# Mutating a minibinder against an EVE domain protein

The binder covered a mixed surface of loops and strands on an EVE domain-containing protein from Eubacteriales, where proline and aromatic rings lay among polar and positively charged side chains.

Target sequence: MTSWVIPCNEKYYNHRDAFANLEYIDWRQSTNVEIGDEVYIYVGQSVGAILYKCNVINVDMNTCSDNDMEYNINGQLSTVGRYMRLKLVQSFEDGKFPRKALLENGLKTVQGPTKATEQLIAYLEQ

Starting 72-residue minibinder: GDDLFVGPFEPELVAEFKKAKTKREVAEAFVEFAKKHGLDLEDDVNIDDLVENFAENSDFFFKEHGIDFLKL

Predicted complex (target, then binder):
């Protein structure tokens, strides 16, 4: 089981409504995730924090659901890409895991998927 | 949802990556792309850390687009 930090650009995805209304969240798969992995979603720009903890429940999907596409602000599917399916475990308040604290606790970058270190996982589980 | 690689601009980003001849040039192309489109970018982005993270975690994405990042 691997824990990942994966960035979200809220300019192009309505994450608040998606995670509030959907049973499953389909996400563009840009790394070698496996079923049973954890994904922490880091929301950038005006938020700058990890807001969601998820489990990976499916991988290597050729498309995402029409219901999830409603929350993409541009609405464009990748014709060559793969998708993974996430199940929300927990939402966090905007101020709980801010970028500054994440960097102090072992996160190096939020410019693409990255594996969470043991230090970062211990911080996120507090 | 989408990560910072893929948003609505994935084909354009891939086209810029295919111009690069080194791992560092791929990372620099991503940074310039993010600035161009107003994507969330760290003020103090470290190119060496980005190259390392791409090598460890993004080969799946590069291979989908016919880019052999690890051999650059």

The binder's N-terminal loop lay across the target's Pro7, Asn9, Tyr12 and Arg28. A middle loop reached target Gln45 and Arg99, and the third helix ran along target Gln29 to Asn32. Every structure and binding effect here was computed, not measured. Each mutant was built from and compared with the best design so far, the incumbent.

## Lysine in place of Phe5, tyrosine in place of Glu10

The binder's Phe5 rested on target Pro113, and its Glu10 formed a salt bridge with target Arg28. The predicted binding call for the pair was weakened, so both were dropped. Lys5 hydrogen-bonded to target Asn9, Val110 and Gln111, while Tyr10 lay against target Arg28 and Val80. These contacts apparently could not replace the ring stacking and charge pair, though neither mutation was tested alone.

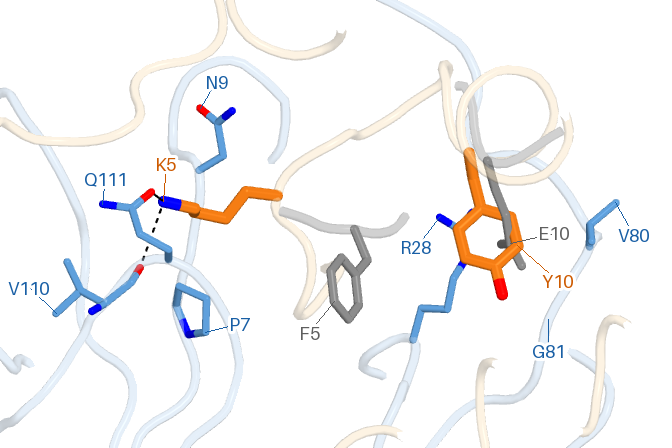
Lysine in place of Phe5 and tyrosine in place of Glu10 near target Pro7, Arg28 and Gln111, with the old binder overlaid on the new pose (old side chains gray, new orange, target residues blue). These views use one predicted model apiece and draw its polar contacts as dashes; the text goes by what most predictions agree on, which may be fewer bonds.

## Aspartate in place of Leu41

Binder Leu41 only grazed target Gln111. Aspartate here was notable for leaving predicted binding about the same, and leucine stayed. Asp41 hydrogen-bonded to target Tyr42, Gln45 and Arg99, but neighboring binder Asp40 lost its bond to Gln45, so gains and losses may have canceled.

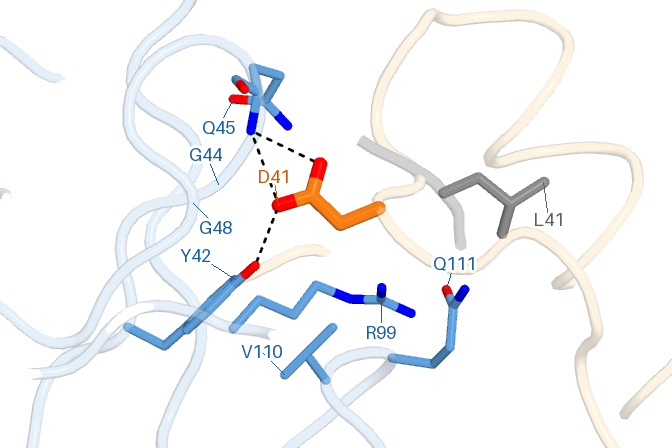
Aspartate in place of Leu41, with target Tyr42, Gln45 and Arg99.

## Glycine in place of Glu42

Binder Glu42 formed a salt bridge with target Arg99 and hydrogen-bonded to the backbone of target Val110. The sequence containing glycine was predicted to bind more tightly and became the incumbent. Gly42 scarcely reached Arg99, but the backbone of binder Asp2 and Asp3 now bonded to target Asn9. Releasing the middle loop may have let the N-terminus settle better.

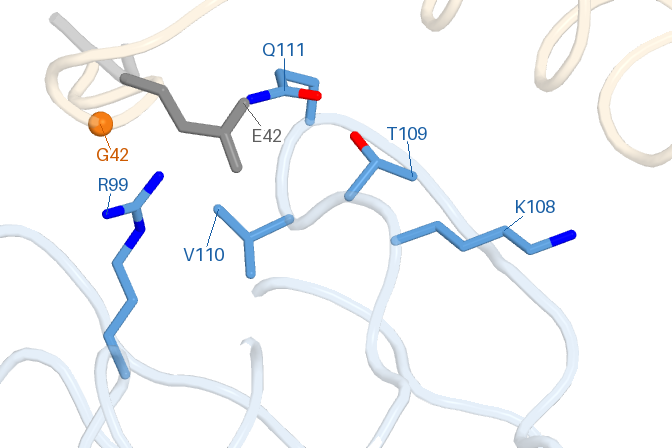
Glycine in place of Glu42, with target Arg99 and Val110.

## Tyrosine in place of Asp2

Binder Asp2 held target Asn9 through a backbone-to-backbone hydrogen bond. For tyrosine the computed call was better, and the mutation was carried forward. Tyr2 kept that bond, packed against target Arg28, Asn72 and Leu77, and hydrogen-bonded to Asn72. Its ring probably covered surface that the short aspartate could not.

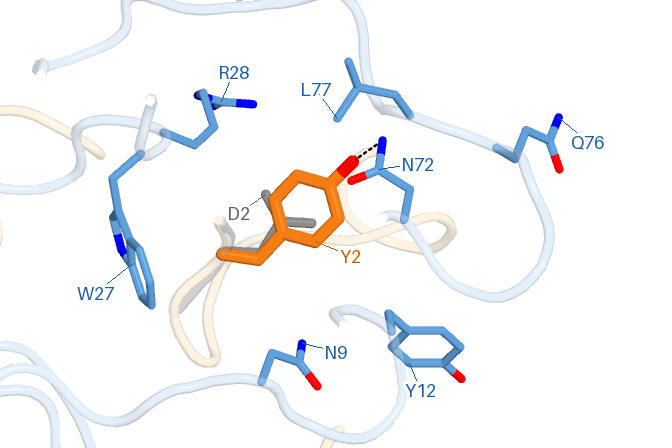
Tyrosine in place of Asp2, with target Asn9, Arg28, Asn72 and Leu77.

## Glutamate in place of Gly42

Binder Gly42 lay at the fringe of target Arg99 and Val110. With glutamate restored, predicted binding was greatly weakened, and glycine remained. The Arg99 salt bridge returned, but binder Tyr2 and Asp3 lost their backbone bonds to target Asn9. This suggested again that an attractive local charge pair came at the expense of the N-terminal loop.

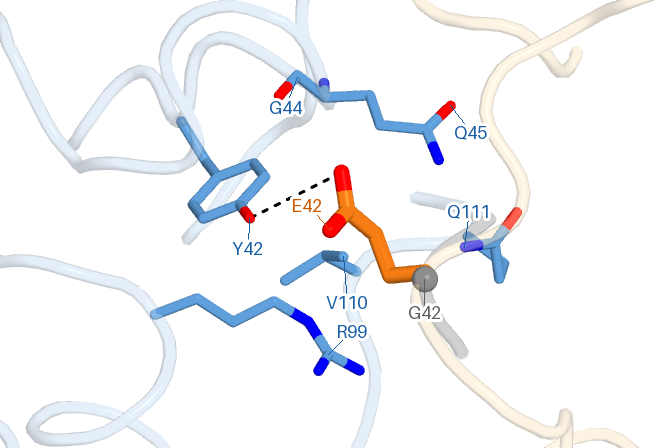
Glutamate in place of Gly42, with target Arg99, Val110 and Gln111.

## Leucine in place of Pro8

Binder Pro8 sat against target Tyr12. Leucine deserved a look because it sharply impaired modelled binding, and it was discarded. Leu8 met target Gln76 instead, and binder Val6 lost its backbone bond to target Asn9. Proline likely both stiffened the loop and offered the tyrosine ring a fitting partner.

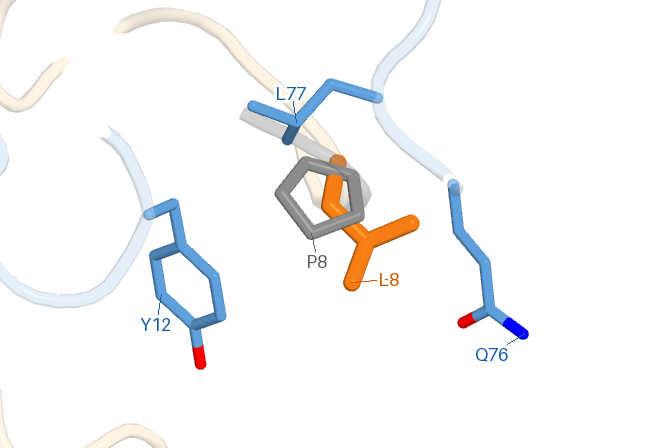
Leucine in place of Pro8, with target Tyr12, Gln76 and Leu77.

## Aspartate in place of Tyr2, isoleucine in place of Leu4

Binder Tyr2 engaged target Asn9, Arg28, Asn72 and Leu77, while binder Leu4 touched target Pro7, Asn9 and Gln111. The sequence containing both mutations was predicted to bind far more loosely and was set aside. Asp2 made only glancing contacts, and Ile4 kept just Pro7. Losing the ring plausibly mattered, given its earlier benefit, but isoleucine's share could not be separated.

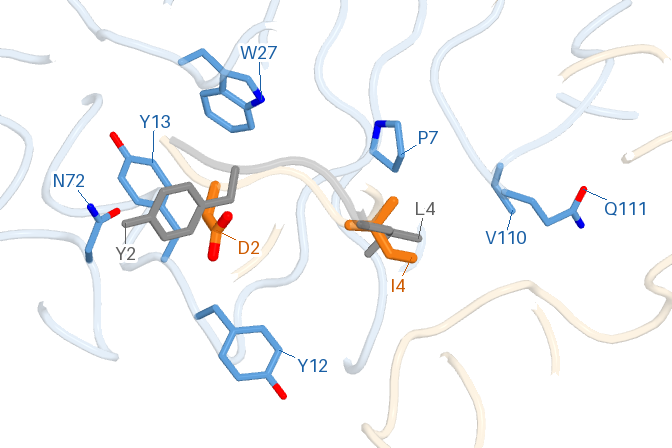
Aspartate in place of Tyr2 and isoleucine in place of Leu4, with target Pro7, Tyr12, Asn72 and Gln111.

## Histidine in place of Val6, leucine in place of Ala34

Binder Val6 leaned on target Arg28 and bonded through its backbone to target Asn9; binder Ala34, in the second helix, had no lasting contact. The computed call was better, making this mutant the incumbent. His6 kept valine's contacts and added target Ser30, while Leu34 reached target Gln111. Either larger side chain, or both, could have helped by filling space at the interface.

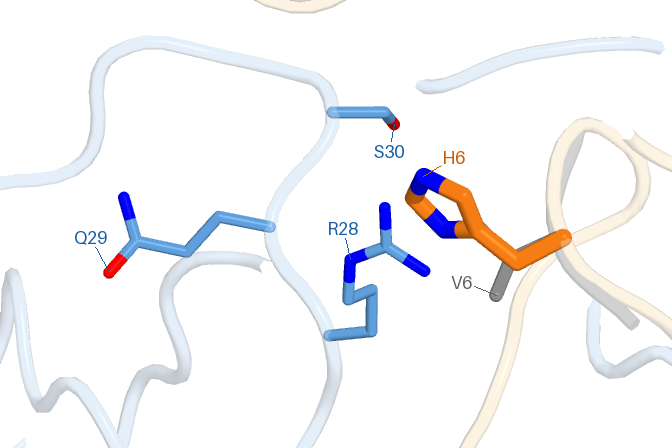
Histidine in place of Val6, with target Arg28, Gln29 and Ser30.

## Arginine in place of Phe60

Binder Phe60 lay over target Gln29 to Asn32 and Arg82. With arginine, predicted binding was essentially unchanged, so phenylalanine stayed. Arg60 still covered target Gln29 to Thr31, hydrogen-bonded to Asn32 and paired with the target's Asp60. The new polar bonds perhaps only repaid the loss of the ring and the Arg82 contact.

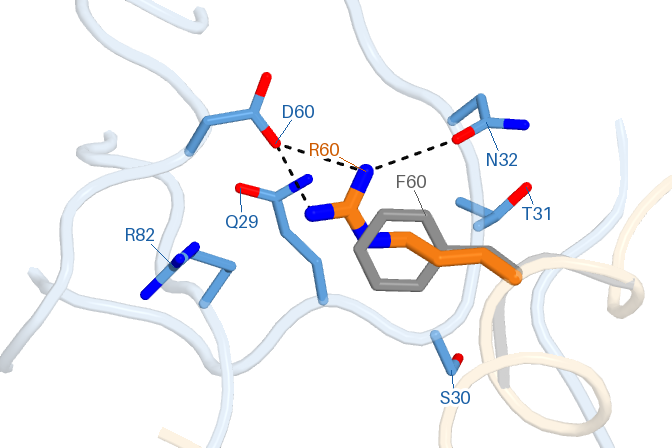
Arginine in place of Phe60, with target Ser30, Asn32, Asp60 and Arg82.

## Tryptophan in place of Asp3, phenylalanine in place of Glu10

Binder Asp3 touched target Pro7 and hydrogen-bonded to target Ser30; binder Glu10 paired with target Arg28. The two mutations were instructive because they severely impaired predicted binding, and neither was kept. Trp3 spread onto target Gln111 to Pro113, Phe10 found no stable partner, and binder Tyr2 lost its bonds to target Asn9 and Asn72. Crowding of the loop, the missing salt bridge or both may have been responsible.

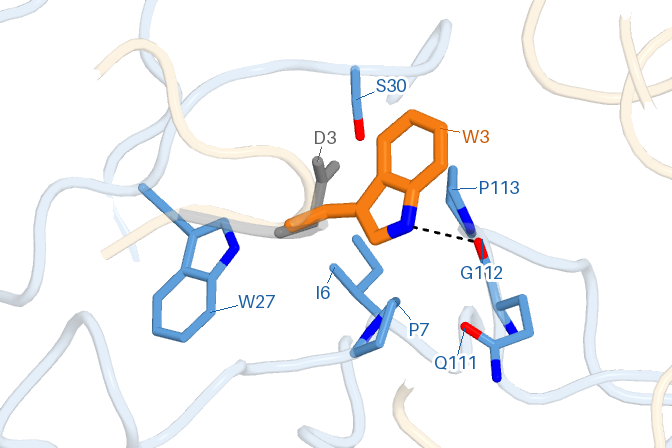
Tryptophan in place of Asp3, with target Pro7, Ser30, Gln111 and Pro113.

## Tyrosine in place of Leu4

Binder Leu4 nestled against target Pro7, Asn9 and Gln111. The sequence containing tyrosine was expected to bind about as tightly, and the incumbent stood. Tyr4 touched the same three residues, suggesting room for a ring but little reward for it.

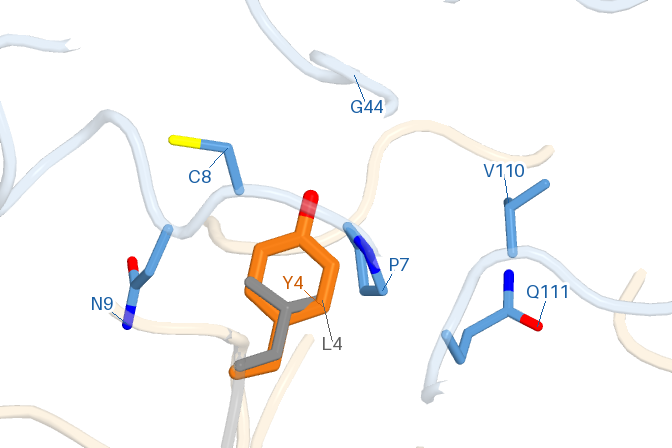
Tyrosine in place of Leu4, with target Pro7, Asn9 and Gln111.

## Phenylalanine in place of Asn57

Binder Asn57 contacted target Trp4 and Lys115 and bonded through its backbone to target Thr31. For phenylalanine the computed call was worse, so asparagine remained. Phe57 added target Pro113 and Thr114, but binder Asn53 no longer packed against Thr114, and binder Glu64 lost its salt bridge to target Arg28. The ring may have nudged the third helix out of place.

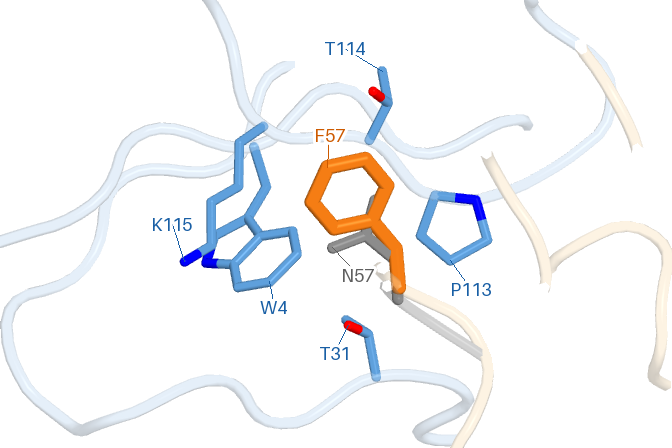
Phenylalanine in place of Asn57, with target Trp4, Thr31, Thr114 and Lys115.

## Phenylalanine in place of Tyr2, asparagine in place of His6

Binder Tyr2 bonded to target Asn9 and Asn72 and packed on Tyr13, Arg28 and Leu77; binder His6 touched target Asn9, Arg28 and Ser30. Predicted binding was about unchanged, and the pair was not adopted. Phe2 lost Asn72 but kept the Asn9 bond and most packing, while Asn6 hydrogen-bonded to Arg28. The ring at position 2 seemed more important than its hydroxyl, unless Asn6 compensated.

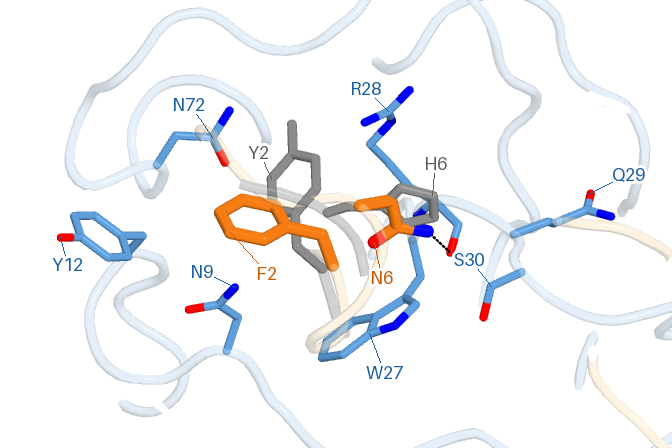
Phenylalanine in place of Tyr2 and asparagine in place of His6, with target Asn9, Tyr12, Arg28 and Asn72.

## Phenylalanine in place of Asp3

Binder Asp3 sat against target Pro7, hydrogen-bonded to target Ser30. This lone mutation merited attention because it strongly impaired modelled binding, and it was rejected. Phe3 reached target Gln111 to Pro113 but could not bond to Ser30, and binder Tyr2 again lost its bond to target Asn9. As with tryptophan, a bulky ring here seemed to dislodge its neighbor.

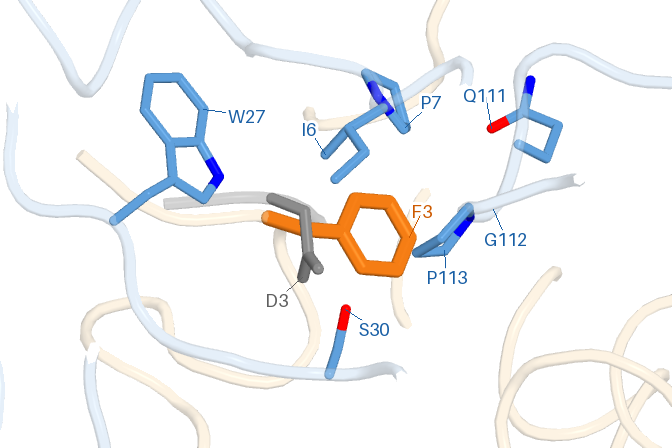
Phenylalanine in place of Asp3, with target Pro7, Ser30, Gln111 and Pro113.

## Tyrosine in place of Phe9, leucine in place of Phe60

Binder Phe9 rested on target Tyr12, and binder Phe60 covered target Gln29 to Asn32 and Arg82. The sequence containing both mutations had similar predicted affinity and was not retained. Tyr9 only brushed Tyr12, and Leu60 kept every partner except Asn32. Neither lost contact appeared essential.

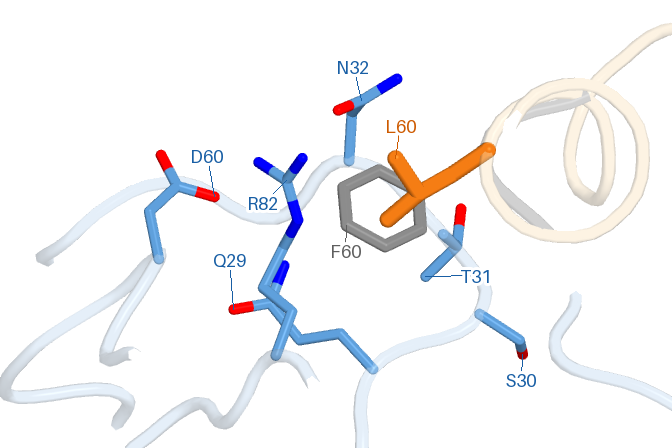
Leucine in place of Phe60, with target Gln29, Ser30, Thr31 and Arg82.

## Tyrosine in place of Phe60

Binder Phe60 again started on target Gln29 to Asn32 and Arg82. The computed call for tyrosine was no real difference, leaving the incumbent in place. Tyr60 had the same partners, and its hydroxyl added no hydrogen bond. This patch seemed to accept varied large side chains.

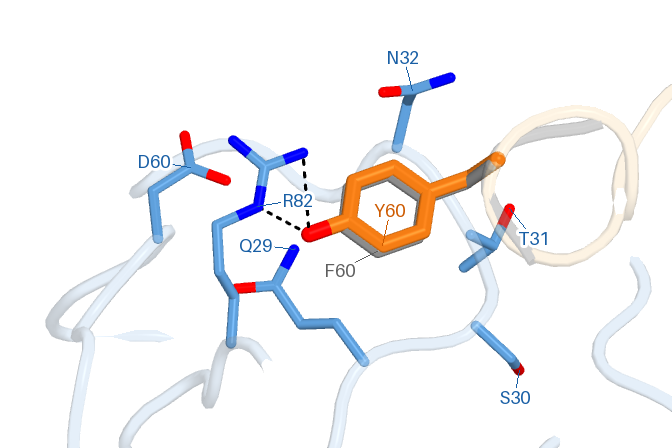
Tyrosine in place of Phe60, with target Gln29, Asn32 and Arg82.

## Asparagine in place of Ser58

Binder Ser58 made only faint contact with target Ser30. With asparagine, predicted binding was roughly unchanged, and serine stayed. Asn58 hydrogen-bonded to the backbone of target Pro113, perhaps merely replacing a bond to water.

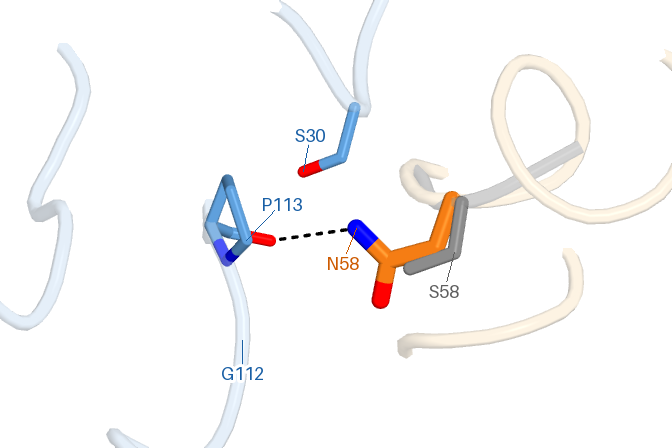
Asparagine in place of Ser58, with target Ser30, Gly112 and Pro113.

## What the target favored

The best design carried Tyr2, His6, Leu34 and Gly42. It was predicted to bind far better than the starting binder, with a confidently modelled interface.

Final sequence: GYDLFHGPFEPELVAEFKKAKTKREVAEAFVEFLKKHGLDLGDDVNIDDLVENFAENSDFFFKEHGIDFLKL

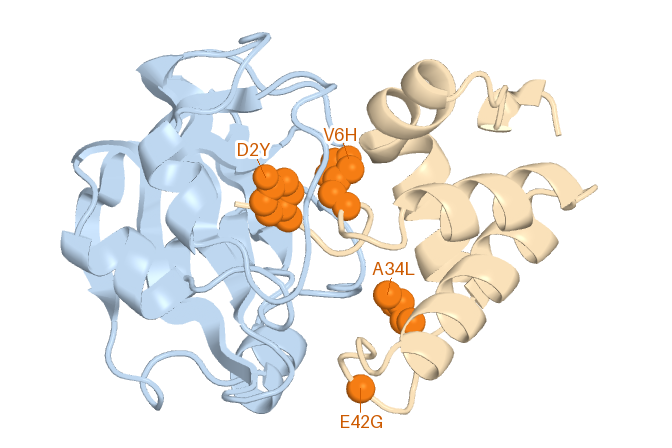
The final complex, with the target pale blue, the binder pale orange and side chains that differ from the start as orange spheres.

The predictions favored a well-seated N-terminal loop, with backbone hydrogen bonds to target Asn9. On the binder, that meant an aromatic ring at position 2 against target Arg28 and Leu77, a small polar aspartate at 3 facing target Ser30, and proline at 8 on target Tyr12. Glycine was preferred at 42. His6 and Leu34 helped as a pair, and Phe5 and Glu10 seemed worth keeping, although each was changed only alongside another mutation.

In the binder's third helix, Asn53 bonded to target Pro113 and Thr114, and position 57 favored asparagine over a ring. Position 60 tolerated several large side chains, while the mutations tried alone at 4, 41 and 58 made little difference.

The predictions argued against bulky aromatics at binder position 3, leucine at 8 and glutamate at 42. Extra packing or a new salt bridge did not pay when it came with the loss of backbone bonds to target Asn9.